Side-chain variants of a minibinder against a Bacillales DNA ligase

The site on this ATP-dependent DNA ligase from Bacillales poses a mixed chemical problem. It presents aromatic and aliphatic side chains, which favor burial, among loops whose backbone amides and carbonyls need hydrogen-bond partners once water is displaced. A 74-residue helical minibinder had to accommodate both.

The target sequence was: MGQLQNLLPKEPMAPISTDQITTGEDWGYQLKWDGVRILAGLDQNRVSLYSRKLLDKTSLYPEVVQALSVLQDRRLLLDGEVVYFHPELGRPVFQKVLQRERSRTVSTSAPLFTYVLFDILVDGDEDLRKLPYLERHHRLKETVSDIPGLLTADLFLEGEPLWDWAEQRGWEGIVMKRLSSPYREGKKHRDWYKKKIAVNMAASAVAMIIREGRVASLVIADDDGNYIGRASLGLNEQTKKKLLQYAESHRADAIWRTLHTDLKKEQLAWLNQPLSVQVTFLEWSQDGMMRHPKLVSIEGV

The starting binder was: SKKEKKELKKILKYKIDKYKKELIVLKKKIDELEKADSSDDNKKKLLFYENEYDRTHAFNTLAEVAYEFVPYKV

All structures and changes in binding described here came from computational prediction, and none was measured at the bench.

The starting binder laid its second helix across the site. The early part, from L47 to A58, met the target loops around P87 and L112 and the strand residue F85. From T61 to F69 it covered a hydrophobic patch that included target W33, F156 and W165, and its last few residues ran beside target D154 to L157. Each variant was made from the best design so far and compared with it.

The first variant was N51V/Y72N. Binder N51 had hydrogen-bonded to the backbone of target L112, while Y72 lay among target L134, L155, L157 and L179 and paired its main chain with that of L155. Following N51V/Y72N, predicted binding to the target was reduced, and the pair was dropped. The complex could not be modelled reliably. Valine cannot make a side-chain hydrogen bond and asparagine offers leucines little nonpolar surface, so either mutation could have been responsible.

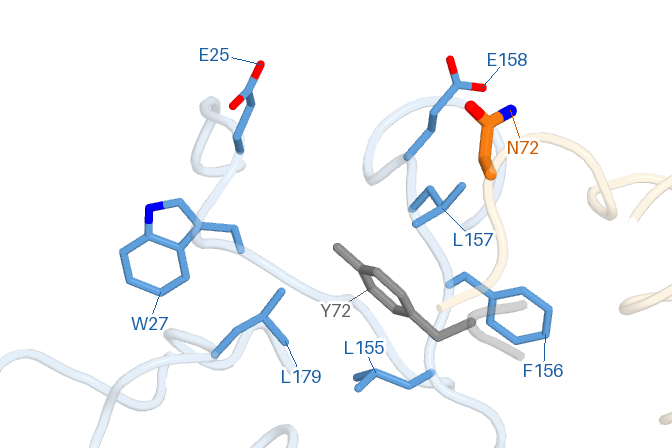
Y72N laid onto the earlier design's pose near target L155, L157 and L179, with the old side chain gray, the new one orange and target residues blue. The close-ups each come from a single predicted structure, whose polar contacts are dashed; some don't hold up in repeat predictions, and the text doesn't count them.

L47I altered a binder leucine that rested against target S109 at one end of the interface. The prediction was that, if this mutation were made, binding would probably be untouched. No dependable pose emerged, although two isomers might well serve equally at the rim of a site. Leucine stayed.

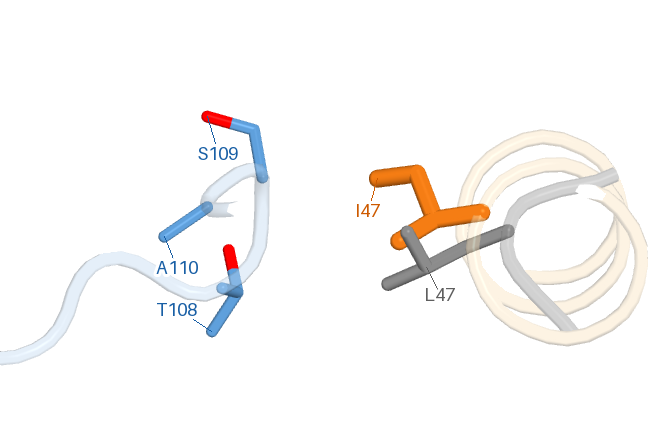
L47I beside target T108, S109 and A110.

A66E put a carboxylate where the binder's alanine had only grazed target D154 and F156. After A66E, the binder was expected to hold the target about as tightly as the best design so far. The glutamate lay against the like-charged D154, and binder V65 and P71 lost contact with target F156. Elsewhere, binder K15 gained a salt bridge to target D146, and Y72 a main-chain hydrogen bond to target L157. The gains and losses may have cancelled, and the mutation was not kept.

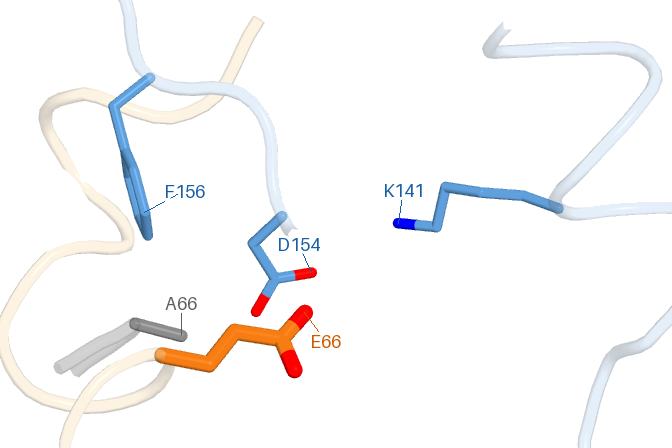
A66E with target K141, D154 and F156.

D54F replaced a binder aspartate that leaned on target P87. Compared with the best design so far, it produced equivalent predicted binding. Aromatic rings often stack well on proline, but the pose was too uncertain to say whether this one did, and aspartate remained.

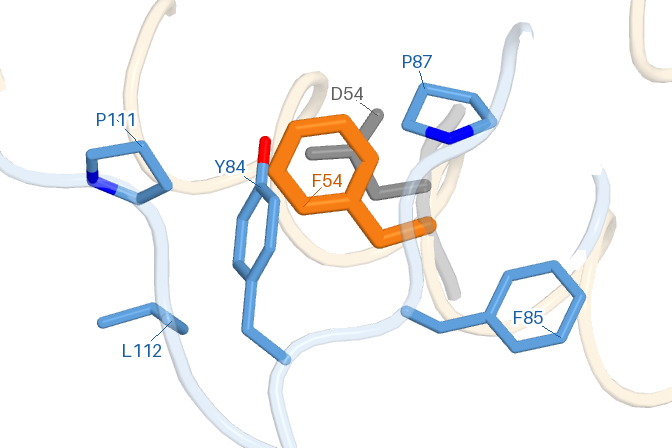
D54F near target Y84, P87 and L112.

V70K changed a binder valine at the fringe of target F156 and L157. Following V70K, computed binding was reduced, so valine was retained. The variant had no trustworthy pose, and such marginal contacts do not explain the loss, though a charge may be unwelcome so near those nonpolar side chains.

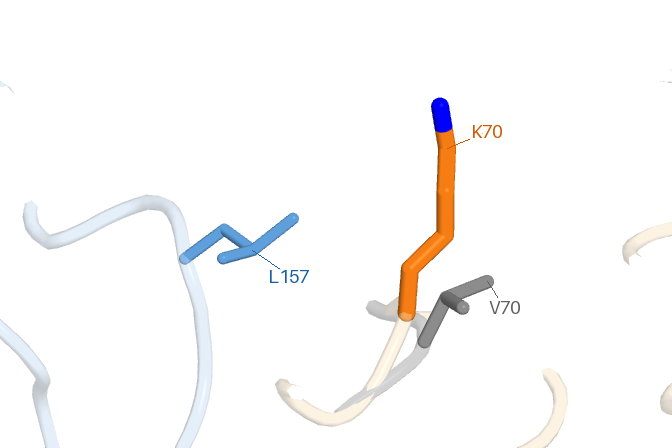
V70K beside target L157.

T61W greatly enlarged a binder residue that sat against target F85 and W165. Were this mutation made, binding would probably be unaffected, according to the prediction. The tryptophan kept both neighbors and reached target G90 and R169, but the binder shifted, drawing its V65 and P71 away from target F156. New surface in one place was apparently paid for in another, and threonine stayed.

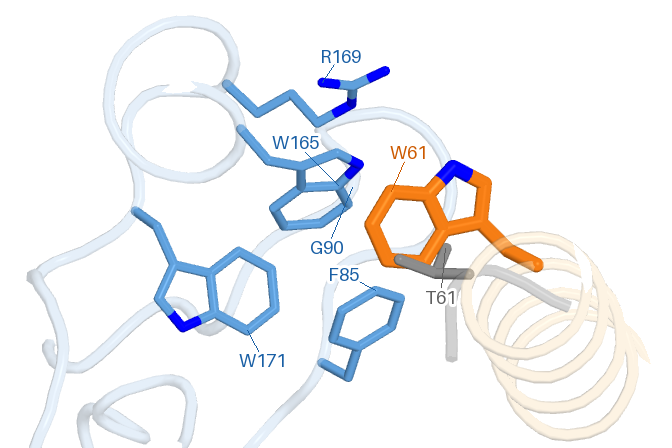
T61W among target F85, G90, W165 and R169.

A58S added a hydroxyl to the binder alanine facing target F85. After A58S, the modelled binder held on about as tightly as the best design so far. Serine stayed against F85 and hydrogen-bonded to its backbone. The pose shifted here too, adding polar contacts such as the salt bridge from binder K15 to target D146 while V65 and P71 left target F156. A small polar group seemed tolerable without being an advantage, and it was not carried forward.

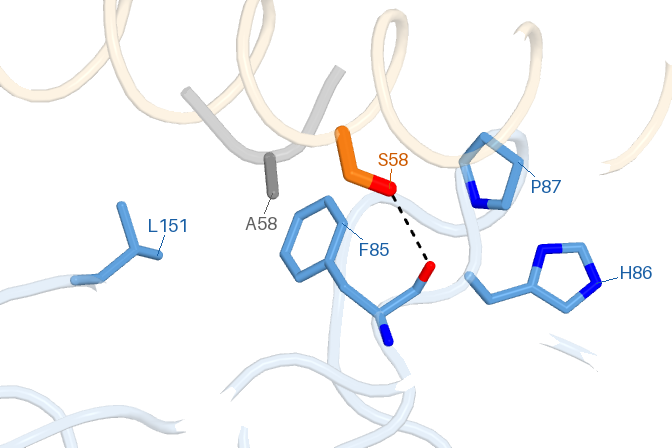
A58S with target F85, H86, P87 and L151.

R55H exchanged a binder arginine that just brushed target G149. Set against the best design so far, it gave equivalent computed binding. Histidine made only glancing contact with target L112, F113 and T114, so probably neither side chain contributed much in this setting. Arginine was left in place.

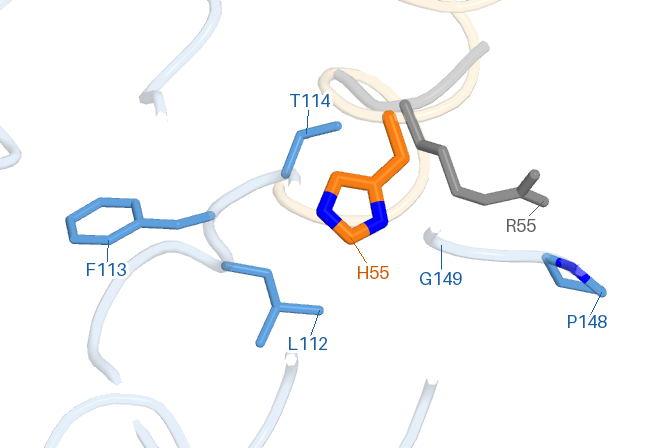
R55H near target L112, F113, T114 and G149.

R55L/E68V made two charged binder residues nonpolar, R55 at the edge of target G149 and E68 at the edge of target W165. Following the double mutation, predicted binding was reduced, and the starting sequence remained the best design so far. There was no reliable structure to interpret. Valine is a poorer helix former than glutamate, which may have mattered, but the two mutations could not be separated.

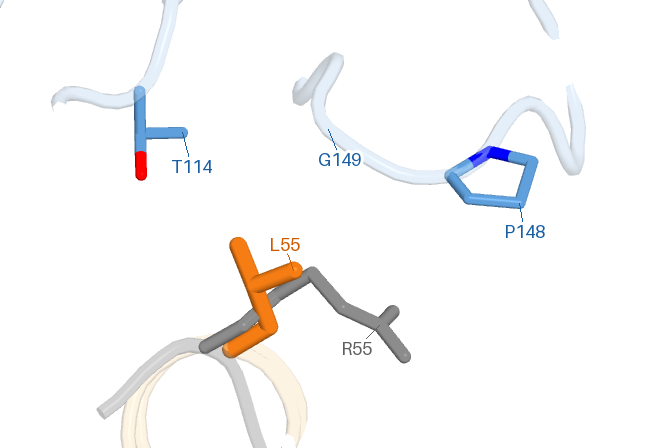
R55L near target T114, P148 and G149.

D54Q returned to the binder aspartate lying on target P87. If this mutation were made, the calculation suggested, binding would be greatly improved. Glutamine kept the P87 contact, reached target Y84 and hydrogen-bonded to the backbone of target L112. It is one methylene longer than aspartate, and its amide can donate a hydrogen bond. Since phenylalanine had also removed the charge without benefit, reach combined with hydrogen bonding was the likelier explanation. This variant became the best design so far.

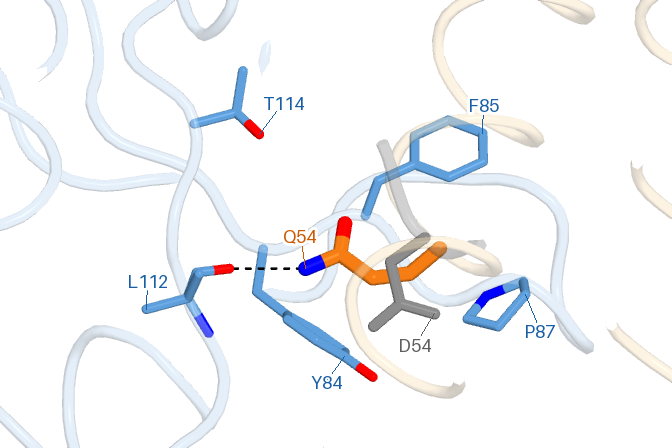
D54Q with target Y84, F85, P87 and L112.

On that background came N51H/Y72D. Binder N51 still bonded to the target L112 backbone, and Y72 nestled against target L134, L155, F156, L157 and L179. After these mutations, the binder was predicted to hold on far more loosely than the best design so far. Histidine touched L112 without the hydrogen bond. Aspartate preserved the main-chain bond to L155, but of the tyrosine's packing partners only L157 remained. Both the missing bond and a carboxylate among leucines were plausible costs, and neither mutation was kept.

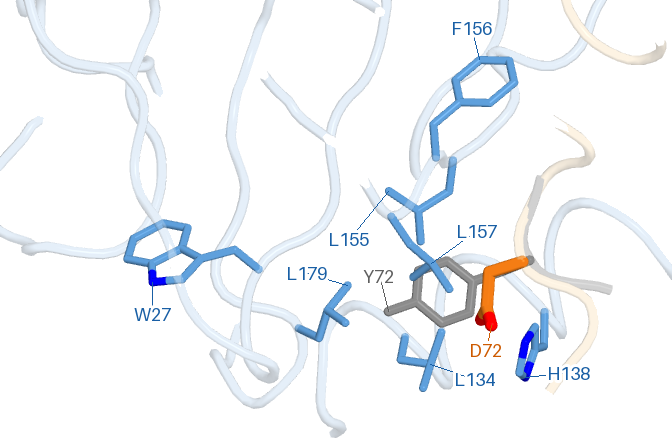
Y72D among target L134, L155, F156, L157 and L179.

K73L changed a lysine in the binder's tail that made only faint contact with target H138. Compared with the best design so far, it produced tighter predicted binding. Leucine settled against target D154 and F156, and the tail rearranged. Binder Y72 left target L134, met E158 and moved its main-chain hydrogen bond from L155 to L157, with binder V74 pairing with L155. Covering F156 and aligning the backbones in this way probably both helped. K73L was carried forward with D54Q.

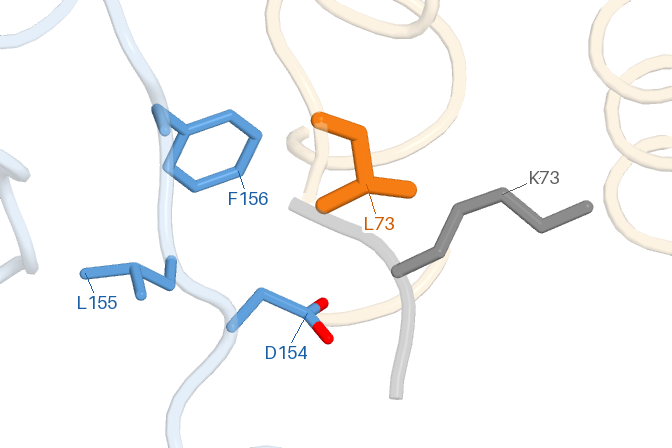
K73L beside target D154, L155 and F156, with the old binder laid onto the new pose.

V74F enlarged the binder's last residue, which touched target L155 and L157 besides making that main-chain bond. Following V74F, modelled binding was reduced. The bond survived, and the ring added contacts with target L134, F156 and L179. Further up the helix, binder E68 gained a hydrogen bond to target W165 while F69 lost target L162. These contacts do not readily explain the result, although the bulkier end may have disturbed the seating of the helix. Valine stayed.

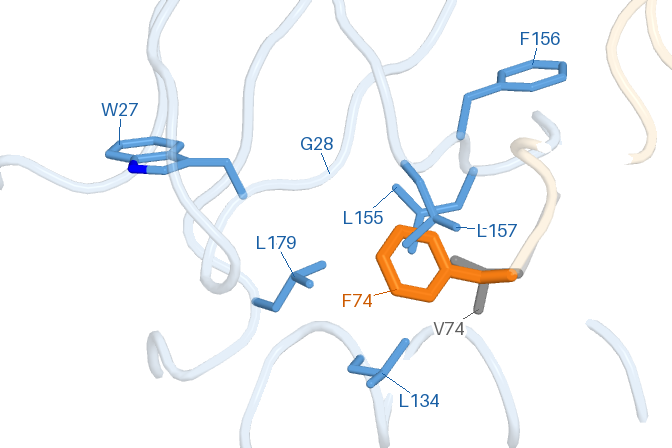
V74F among target L134, L155, F156, L157 and L179.

F59K/L62V altered the middle of the binder helix, where both residues touched target L151 and L62 also met target W33. With both mutations made, binding would probably be improved, as computed. Lysine scarcely reached L151, valine kept only W33, and a salt bridge between binder K15 and target D146 disappeared, so the contacts offered no clear reason. Perhaps lysine suited a partly exposed position, or the smaller valine let the helix sit more comfortably. Neither could be credited alone, and both were carried forward.

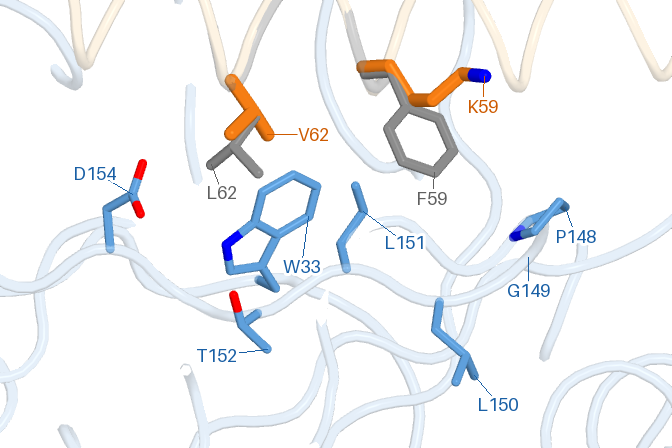
L62V and F59K near target W33, G149 and L151.

A58Y/V74A enlarged the binder alanine against target F85 and trimmed the valine against target L155 and L157. After this pair, the binder was expected to hold the target far more loosely than the best design so far. Tyrosine touched target F85, T114 and L151, and alanine kept the valine's partners. However, binder N51 lost target P111, and R55 lost the contact with target L112 and the hydrogen bond to the F113 backbone that it had by then acquired. The tyrosine may have wedged the helix away from that loop, though the smaller terminal residue could also have contributed. The pair was dropped.

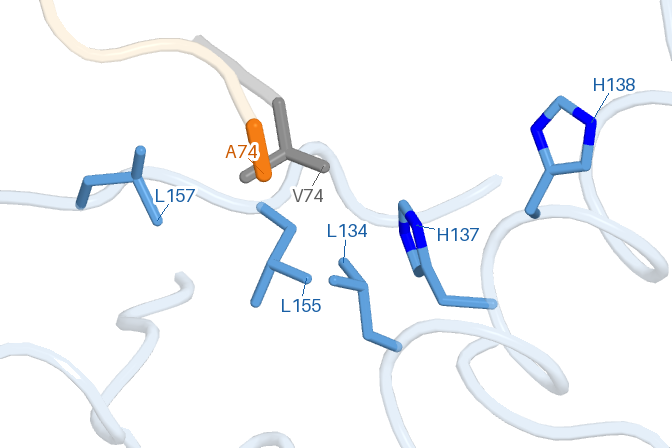
V74A near target L134, H138, L155 and L157.

The best design overall carried D54Q/F59K/L62V/K73L. Its interface was modelled with confidence, and its predicted binding was far better than that of the start.

Its sequence was: SKKEKKELKKILKYKIDKYKKELIVLKKKIDELEKADSSDDNKKKLLFYENEYQRTHAKNTVAEVAYEFVPYLV

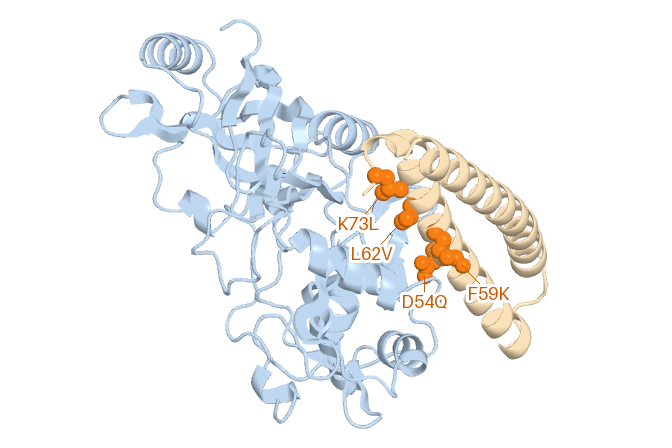
The whole final complex, with the target pale blue, the binder pale orange and the side chains that differ from the start as orange spheres.

For this target, the predictions favored a helix with polar anchors at one end, a nonpolar middle and a tail paired with the target backbone. The anchors were amides at binder positions 51 and 54, both bonding to the backbone of target L112, with the clearest evidence for glutamine at 54. In the middle, compact residues at 58, 61, 62 and 65, together with F69, covered target F85, W33, F156 and W165, although 65 and 69 were never varied. Lysine at 59 was favored in company with valine at 62. At the far end, the preferred arrangement was tyrosine at 72, leucine at 73 against target F156, and valine at 74, with main-chain bonds to target L157 and L155.

The predictions argued against lysine at 70 and phenylalanine at 74. On the evidence of paired mutations only, they also disfavored replacing N51 and Y72, making 55 and 68 nonpolar, and combining a large residue at 58 with a small one at 74. No added aromatic ring improved predicted binding, and the site instead favored moderately sized side chains, with amides facing its exposed backbone and aliphatic groups against its rings.